Substitutions in an antibody Fv designed against an antibiotic biosynthesis monooxygenase

The target was an antibiotic biosynthesis monooxygenase from Rhodospirillales. The site centred on the end of one helix and the loop following it, beside a second helical stretch.

Target sequence: MSHRAIVFRAECKPEFRADFIARAQRHAAVVRSEPGCIRCDVLVPVEDGNVIFLYELFDDEAALKAHSEMPYMPGWREDIAPMVITRDATFTIVTND

Starting Fv: VH: EVQLVQSGAEVKKPGESLKISCKGSGYSFTSLFIGWVRQMPGKGLEWMGIILIDYGLTRYSPSFQGQVTISADKSITTAYLQWSSLKASDTAMYYCARHDPEESPLGFDLWGQGTLVTVSS VL: DIVMTQTPLSSPVTLGQPASISCRSSQSIDYNPDDLFLSWLQQRPGQPPRLLIYEISNRASGVPDRFSGSGAGTDFTLKISRVEAEDVGVYYCMQSYQPPRTFGGGTKVEIK

The two are predicted to dock like this:
């Protein structure tokens, strides 16, 4: 079975960059508590910028499905909505695990 | 009223198998996390692993990986902790605890009463 | 694994006097101003543990206001402003920043 990853990209409104990072770190800690989560990282640009990433790695498709159905997912989406200009999630399959 | 009720105390010999239970009651357990914690006599708490009952997904502490099996039966909202071959060093109190991200995002806010397992020749 | 180190191992206290328990993590468990990853548990003699403090400083339901938590980074403190007989027991810190969850070794609070 292949690992599954989410590459989440958010372009934050400049005034909400710090708030978004803090909220994302709280979300990432909750996601890391999921049995099927291998890692969940909040990534900031090397250069100062308002595009923040999350890298979310799961054991397999079943683990990703469980994550997507967690009751805290709607609250995460709702909380970040006013903080971002755009957001995008890319669902990927890890080819070398 | 939400409760975690564990199965009763066990007295076993080395080499025997054992499966103990932790049953949730008082409301639906959809999307609930149940963790298992060991407390050896006179010692502190050790996190053993966790299960998401509805999905059967587990994670073990590295110290307990391959030593025990955590499982669940979602139809009766019950998590299990199982040994295929007990050792005297498995003598301990075993607790189950709930992790509910919506009520206590990262805390164990509800604990079972404990199951004492005694393994002796 | 993140190692949680508690001091003291035993805290004998006169009734009505304060007690202070320290917990140190082997790496930072706080990223930003939100310190969500540190809990304190109380285990009274012969009882299961119970959640006392979550998110460093928030008291769980039914916990008296004489209990307070504080800290950041790697250093966290549980304080009991005025120890009562019912506070006898063992207190554990727990980190939930990174799996596996880990506990401190415990601090026994007792009346001298």

All structures and binding effects were computed rather than measured, and may be mistaken. Binder residues are marked HC (heavy chain) or LC (light chain) and numbered sequentially along each chain; unmarked residues belong to the target.

In the starting model, the HC loops surrounded target Pro35 and Met70, while the LC loops lay along the helix from Ala22 to Arg32.

1. By the model's reckoning, the HC L52F, LC D34A variant was a weaker binder than the starting design. HC Phe52 kept the leucine's contacts with target Pro35 and Met70 and added Ala66, but nearby HC Tyr55, HC Leu57 and HC Arg59 each lost a contact, suggesting crowding. LC Ala34 gave up a marginal contact with Arg26.

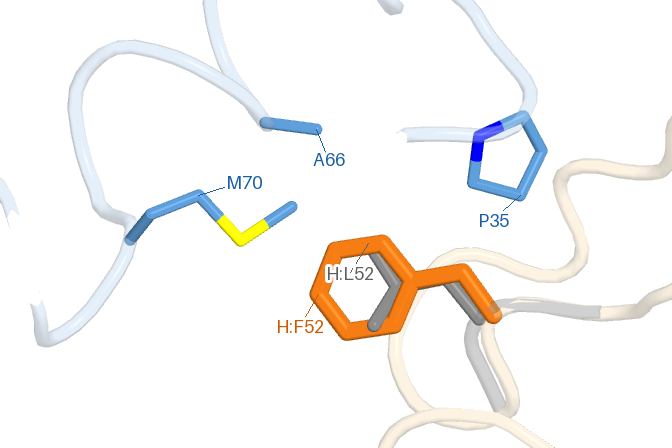
HC L52F, with the old side chain in gray, the new one in orange, and target Pro35, Ala66 and Met70 in blue. Throughout, dashed lines are the polar contacts of just the one model drawn; some don't hold up in repeat predictions, and the text doesn't count them.

2. With HC I50Y and HC R59W, the binder was predicted to bind far less avidly. HC Arg59 had hydrogen-bonded to the target backbone at Arg32, Glu34, Pro35 and Cys37, while HC Ile50 had only grazed Ser33 and Pro35. The variant could not be placed reliably; tryptophan was unlikely to reproduce that network, and two new rings may not have fitted.

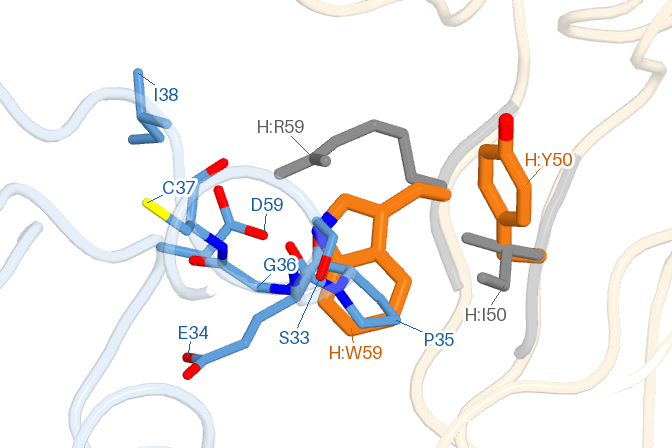
HC R59W and HC I50Y laid onto the earlier pose, with target Ser33 through Ile38 and Asp59.

3. Where LC Y31D and LC P99K were made, predicted affinity climbed sharply. LC Pro99 had rested against target Arg32, whereas the lysine hydrogen-bonded to the backbone of Arg32, Glu34 and Cys37, plausibly because carbonyls exposed at a helix end suit an ammonium group. HC Arg59 relinquished two backbone bonds and gained a salt bridge with Asp59. LC Asp31 lost the tyrosine's packing against Gln25 and only brushed Arg32. Both substitutions were carried forward.

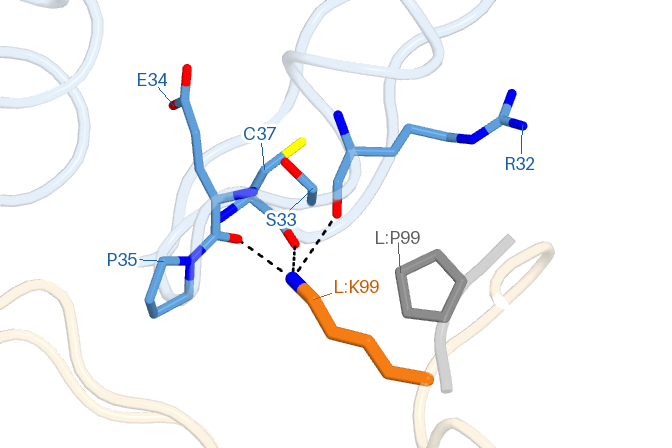
LC P99K with target Arg32, Ser33, Glu34, Pro35 and Cys37.

4. HC F33D with HC L57I was predicted to be strongly affinity-reducing. HC Phe33 had covered target Glu34, Pro35 and Met70, and HC Leu57 had touched Ala63. No dependable binding geometry emerged. A carboxylate would probably suit this largely nonpolar patch poorly, especially beside Glu34, although its effect was not isolated.

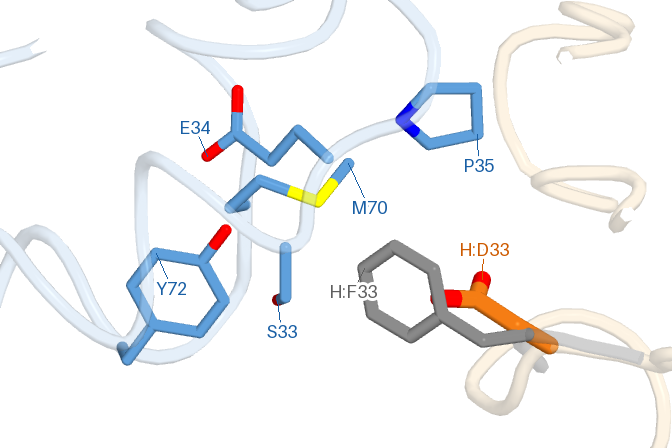
HC F33D superimposed on the earlier pose, with target Glu34, Pro35 and Met70.

5. The HC S31D, LC K99Y variant was modelled as a weaker binder than the running best. LC Tyr99 exchanged the lysine's three backbone bonds for packing and a backbone bond at target Ser33, and HC Arg59 lost its salt bridge. HC Asp31 gained contact with Pro71, apparently too little to compensate.

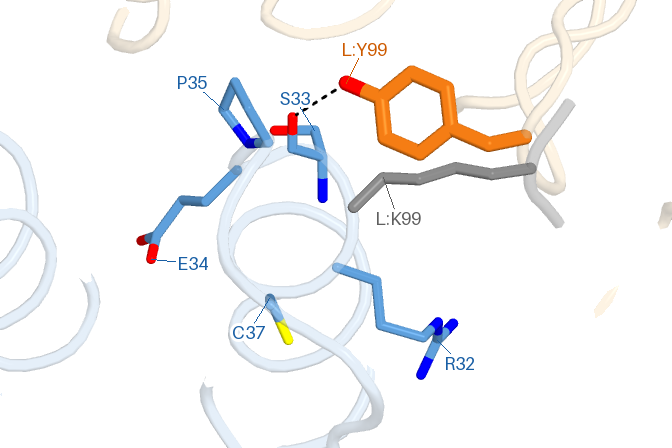
LC K99Y with target Arg32, Ser33, Glu34 and Cys37.

6. With HC H99A and HC L106M, the binder was expected to bind less avidly. Alanine removed the histidine's hydrogen bond and packing with target Ser33. HC Met106 kept Ala29 and reached Ser33, but LC Lys99 lost its bond to the Arg32 backbone. Added packing seemingly did not replace the polar contacts.

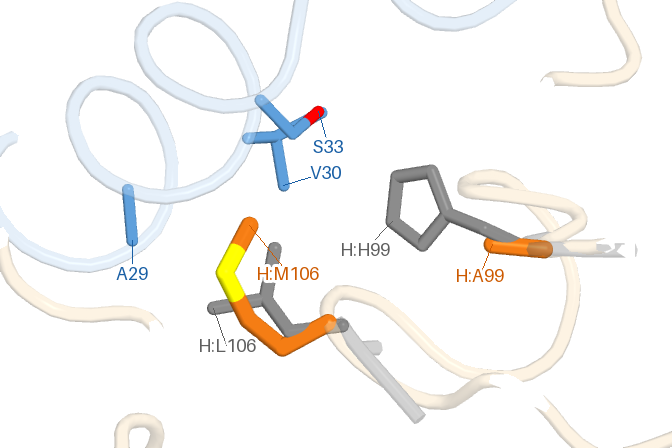
HC L106M and HC H99A with target Ala29, Val30 and Ser33.

7. Where HC L52M and HC P101V were made, computed affinity slipped. Both positions kept their contacts, with HC Met52 adding target Ala66 and HC Val101 adding Val30. These gains did not explain the result; losing the proline's restraint on its loop was one possible cost.

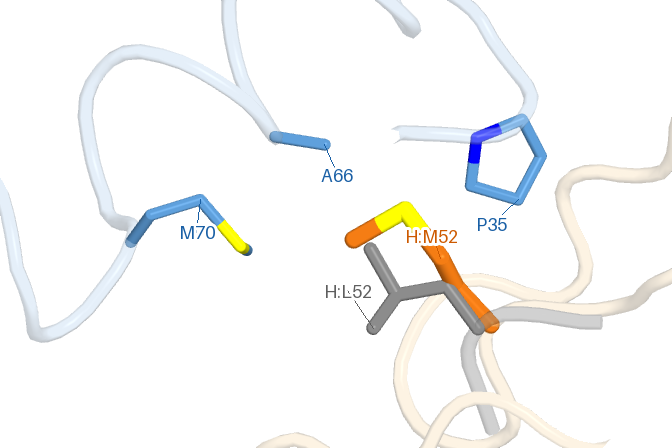
HC L52M with target Pro35, Ala66 and Met70.

8. HC L52N with LC Y97R was predicted to be affinity-enhancing. The more polar HC Asn52 retained target Pro35 but released Met70. Where the tyrosine had scarcely met Arg32, LC Arg97 hydrogen-bonded to it through its own backbone, despite bringing two positive charges close. HC Arg59 gained a bond to the Cys37 backbone, and LC Asp31 and LC Asn32 engaged Gln25, so the benefit may have come from neighbouring residues settling into place. Both substitutions joined the running best.

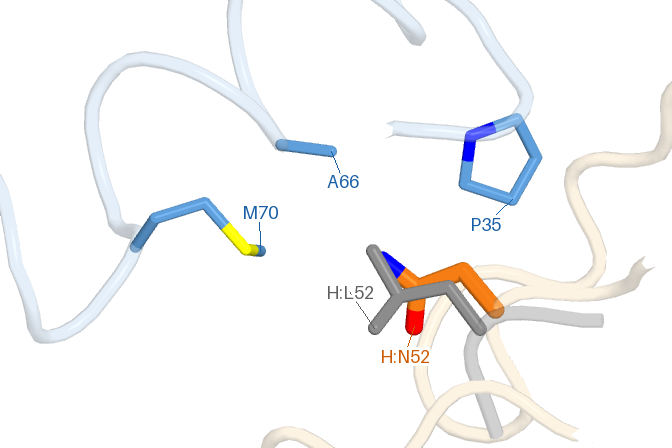
HC L52N with target Pro35, Ala66 and Met70.

9. By the model's reckoning, the HC L57V, LC F37V variant was a weaker binder than the running best. HC Val57 kept target Ala63 and traded Ala62 for Pro35. LC Val37 lost the phenylalanine's contact with Ala29, presumably being too short to reach the helix.

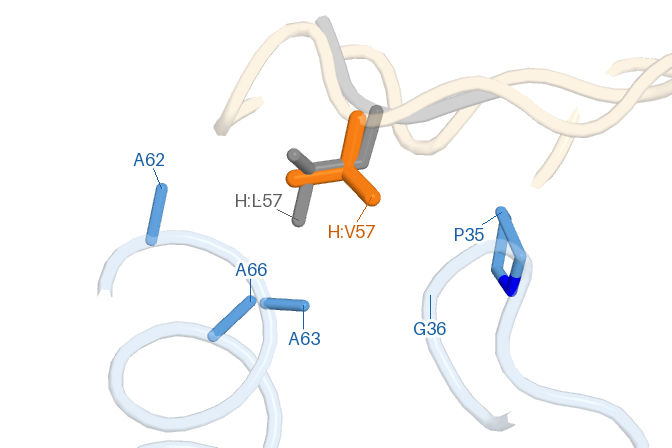
HC L57V with target Pro35, Ala62 and Ala63.

10. With HC L57V and LC D34L, the binder was expected to bind about as before. HC Val57 again traded target Ala62 for Pro35. LC Leu34 lay against Gln25 and Arg26, where the aspartate had made no lasting contact, but LC Asp31 and LC Asn32 let go of Gln25. Gains and losses apparently balanced, and neither substitution was kept.

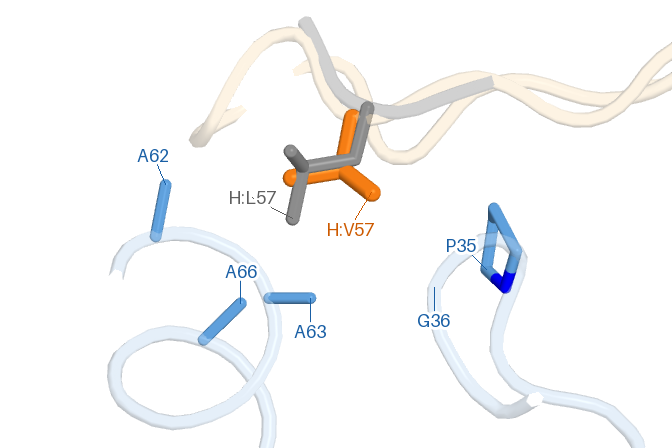
HC L57V with target Pro35, Gly36, Ala62, Ala63 and Ala66.

11. Where HC S31D and HC H99F were made, predicted affinity fell. HC Asp31 still touched target Pro71, and HC Phe99 still touched Ser33, though with a ring lacking histidine's polar atoms. The cost may have been indirect, since LC Asp31 left Gln25 and LC Arg97 lost its backbone bond to Arg32.

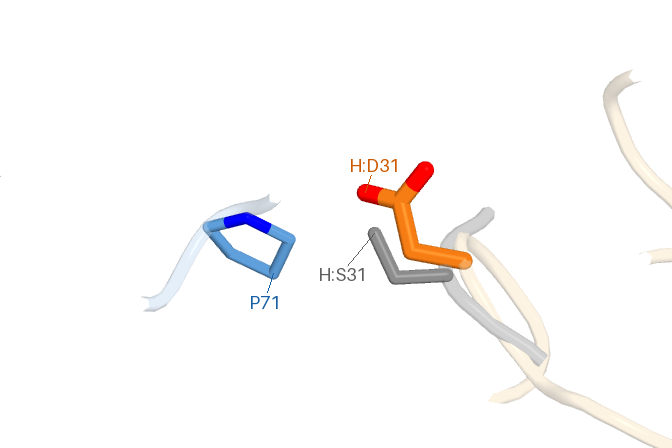
HC S31D with target Pro71.

12. HC L57V with HC P101V was computed to be affinity-reducing. HC Val57 shifted as before and HC Val101 retained target Tyr72, but losses elsewhere included the bond from HC Arg59 to Cys37 and the contact of HC Glu102 with Pro71. Because HC L57V had been tolerated in trial 10, removal of the proline seemed the likelier cause.

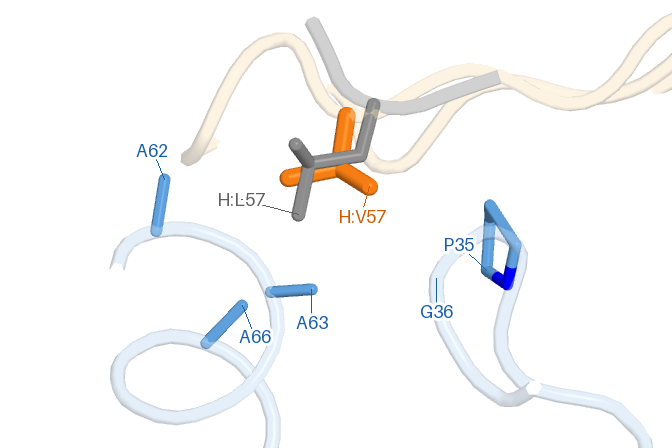
HC L57V beside target Pro35, Ala62, Ala63 and Ala66.

13. The HC L57F, LC D31I variant was modelled as a far weaker binder than the running best. LC Ile31 lost both the aspartate's salt bridge with target Arg32 and its contact with Gln25. HC Phe57 added Pro35 and Ala66 to the leucine's contacts, while HC Tyr55 lost packing against Glu69. The extra nonpolar surface apparently could not offset the missing charge pair, and may itself have caused crowding.

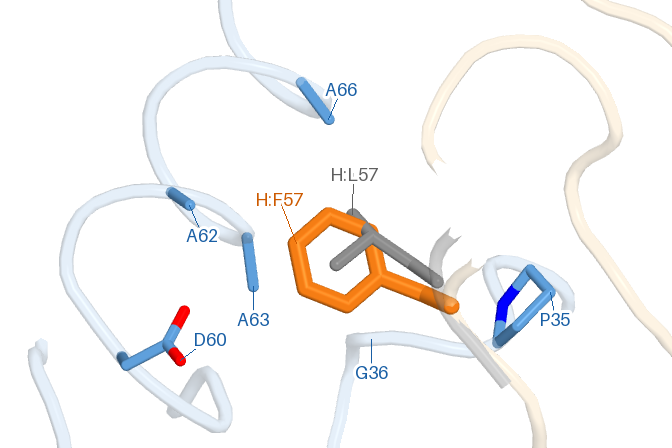
HC L57F with target Pro35, Ala62, Ala63 and Ala66.

14. With HC F33Y and LC D31E, the binder was predicted to bind less avidly. HC Tyr33 preserved the ring contacts with target Glu34, Pro35 and Met70. LC Glu31 kept the negative charge yet held neither Arg32 nor Gln25, and LC Arg97 lost its backbone bond. Aspartate's shorter reach may therefore have mattered, although a penalty from the tyrosine hydroxyl was not excluded.

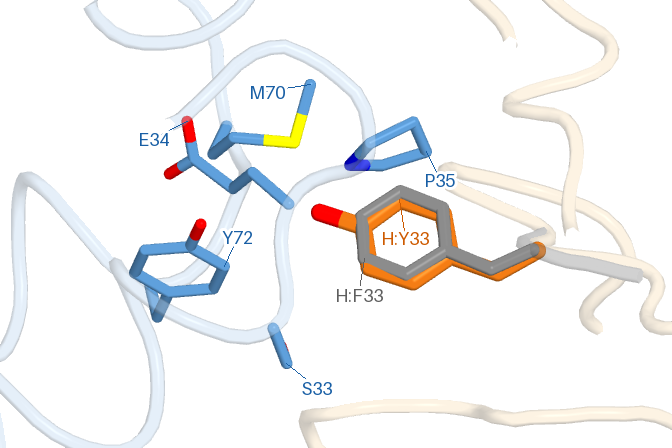
HC F33Y with target Glu34, Pro35 and Met70.

15. Where HC L57K and HC L106I were made, computed affinity dropped steeply. HC Lys57 formed a salt bridge with target Asp60 and kept Ala63 but lost Ala62. HC Ile106, branched closer to its backbone than leucine, no longer held Ala29, and contacts with Pro71 and Gln25 lapsed elsewhere. The new charge pair was probably worth less than the lost packing.

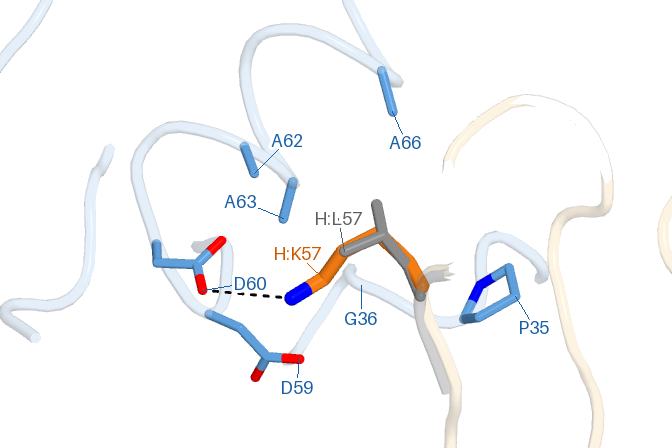
HC L57K with target Asp59, Asp60, Ala62 and Ala63.

16. HC R59K with HC P101W was predicted to be affinity-reducing. HC Lys59 kept the salt bridge with target Asp59 but lost the backbone bonds to Pro35 and Cys37, which suggested that arginine's branched set of donors mattered beyond its charge. HC Trp101 touched only Tyr72, as the proline had. LC Pro33 met Ala22 and Gln25, while LC Asp31 and LC Asn32 released Gln25.

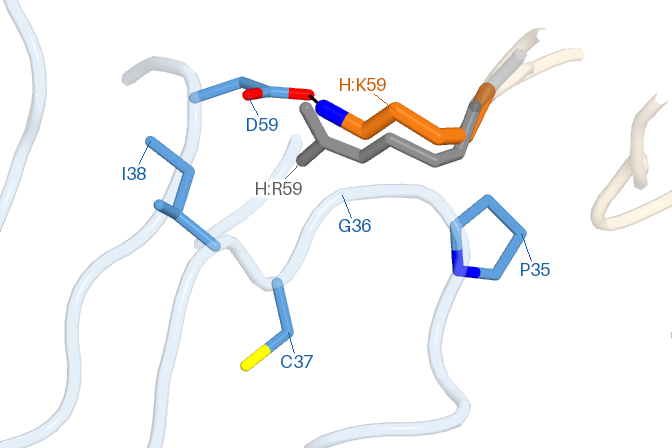
HC R59K with target Pro35, Cys37 and Asp59.

17. By the model's reckoning, the HC Y55L, LC R97E variant was a far weaker binder than the running best. HC Tyr55 had lain across target Ala66, Glu69 and Met70 and hydrogen-bonded to Glu69, which a leucine side chain cannot do. LC Glu97 might have relieved the like-charge pairing with Arg32, but the modelled complex was too uncertain to assign new contacts.

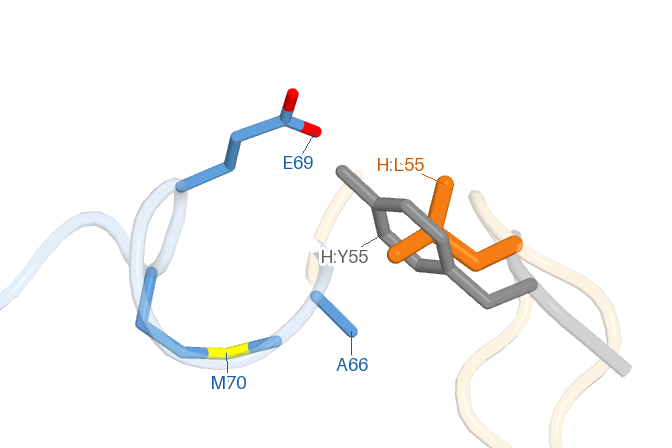
HC Y55L laid onto the earlier pose, with target Ala66, Glu69 and Met70.

18. With HC N52Y and HC L106Y, the binder was expected to bind less avidly. HC Tyr52 extended from target Pro35 to Ala66 and Met70, while HC Tyr106 simply retained Ala29. HC Arg59 lost its Cys37 bond, and contacts with Pro71 and Gln25 also lapsed, consistent with the larger rings disturbing the fit.

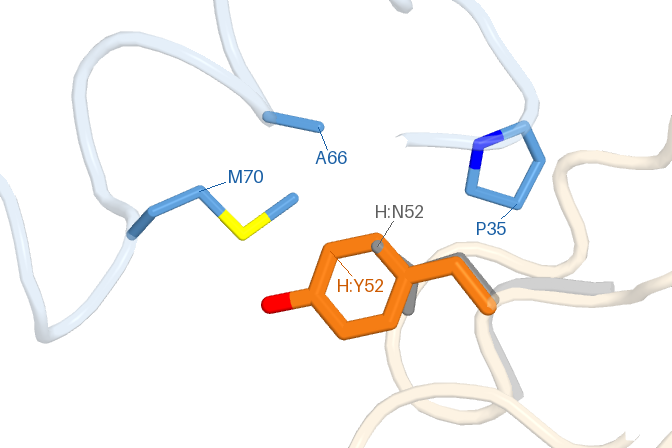
HC N52Y with target Pro35, Ala66 and Met70.

The best design overall came from trial 8 and carried HC L52N, LC Y31D, LC Y97R and LC P99K. It was predicted to bind far better than the starting Fv, with moderate confidence in the modelled interface.

Final Fv: VH: EVQLVQSGAEVKKPGESLKISCKGSGYSFTSLFIGWVRQMPGKGLEWMGIINIDYGLTRYSPSFQGQVTISADKSITTAYLQWSSLKASDTAMYYCARHDPEESPLGFDLWGQGTLVTVSS VL: DIVMTQTPLSSPVTLGQPASISCRSSQSIDDNPDDLFLSWLQQRPGQPPRLLIYEISNRASGVPDRFSGSGAGTDFTLKISRVEAEDVGVYYCMQSRQKPRTFGGGTKVEIK

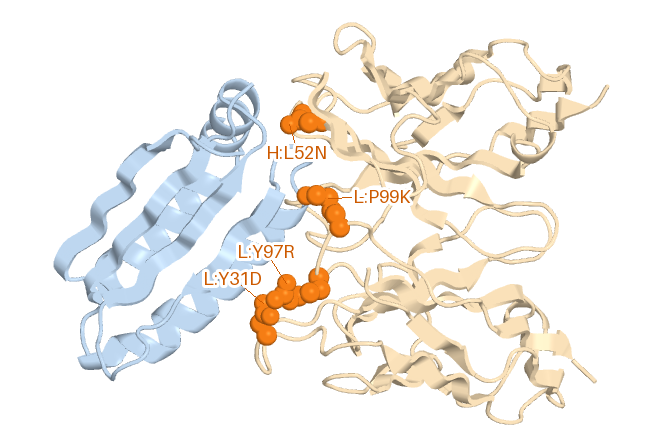
The final complex, with the target in pale blue, the binder in pale orange and side chains differing from the start as orange spheres.

Substitutions were made in pairs, so preferences at single positions remained inferences. The predictions favored positively charged hydrogen-bond donors facing the target backbone from Arg32 to Cys37: lysine at LC 99 and arginine at HC 59, the latter also pairing with Asp59. Along the helix, they favored a short acid at LC 31 for Arg32, the backbone bond made by LC Arg97, and the bond from LC Asn32 to Gln25.

Around this polar centre, the predictions favored retaining HC Phe33 over Pro35 and Met70, HC Tyr55 at Glu69, HC His99 at Ser33, HC Pro101 at Tyr72, and both HC Leu106 and LC Phe37 against Ala29. Compact side chains appeared to suit HC 52 (asparagine) and HC 57 (leucine, or possibly valine). The predictions weighed against large rings at those two positions, a charge at HC 33, and extra packing gained at the expense of the hydrogen bonds to the target loop.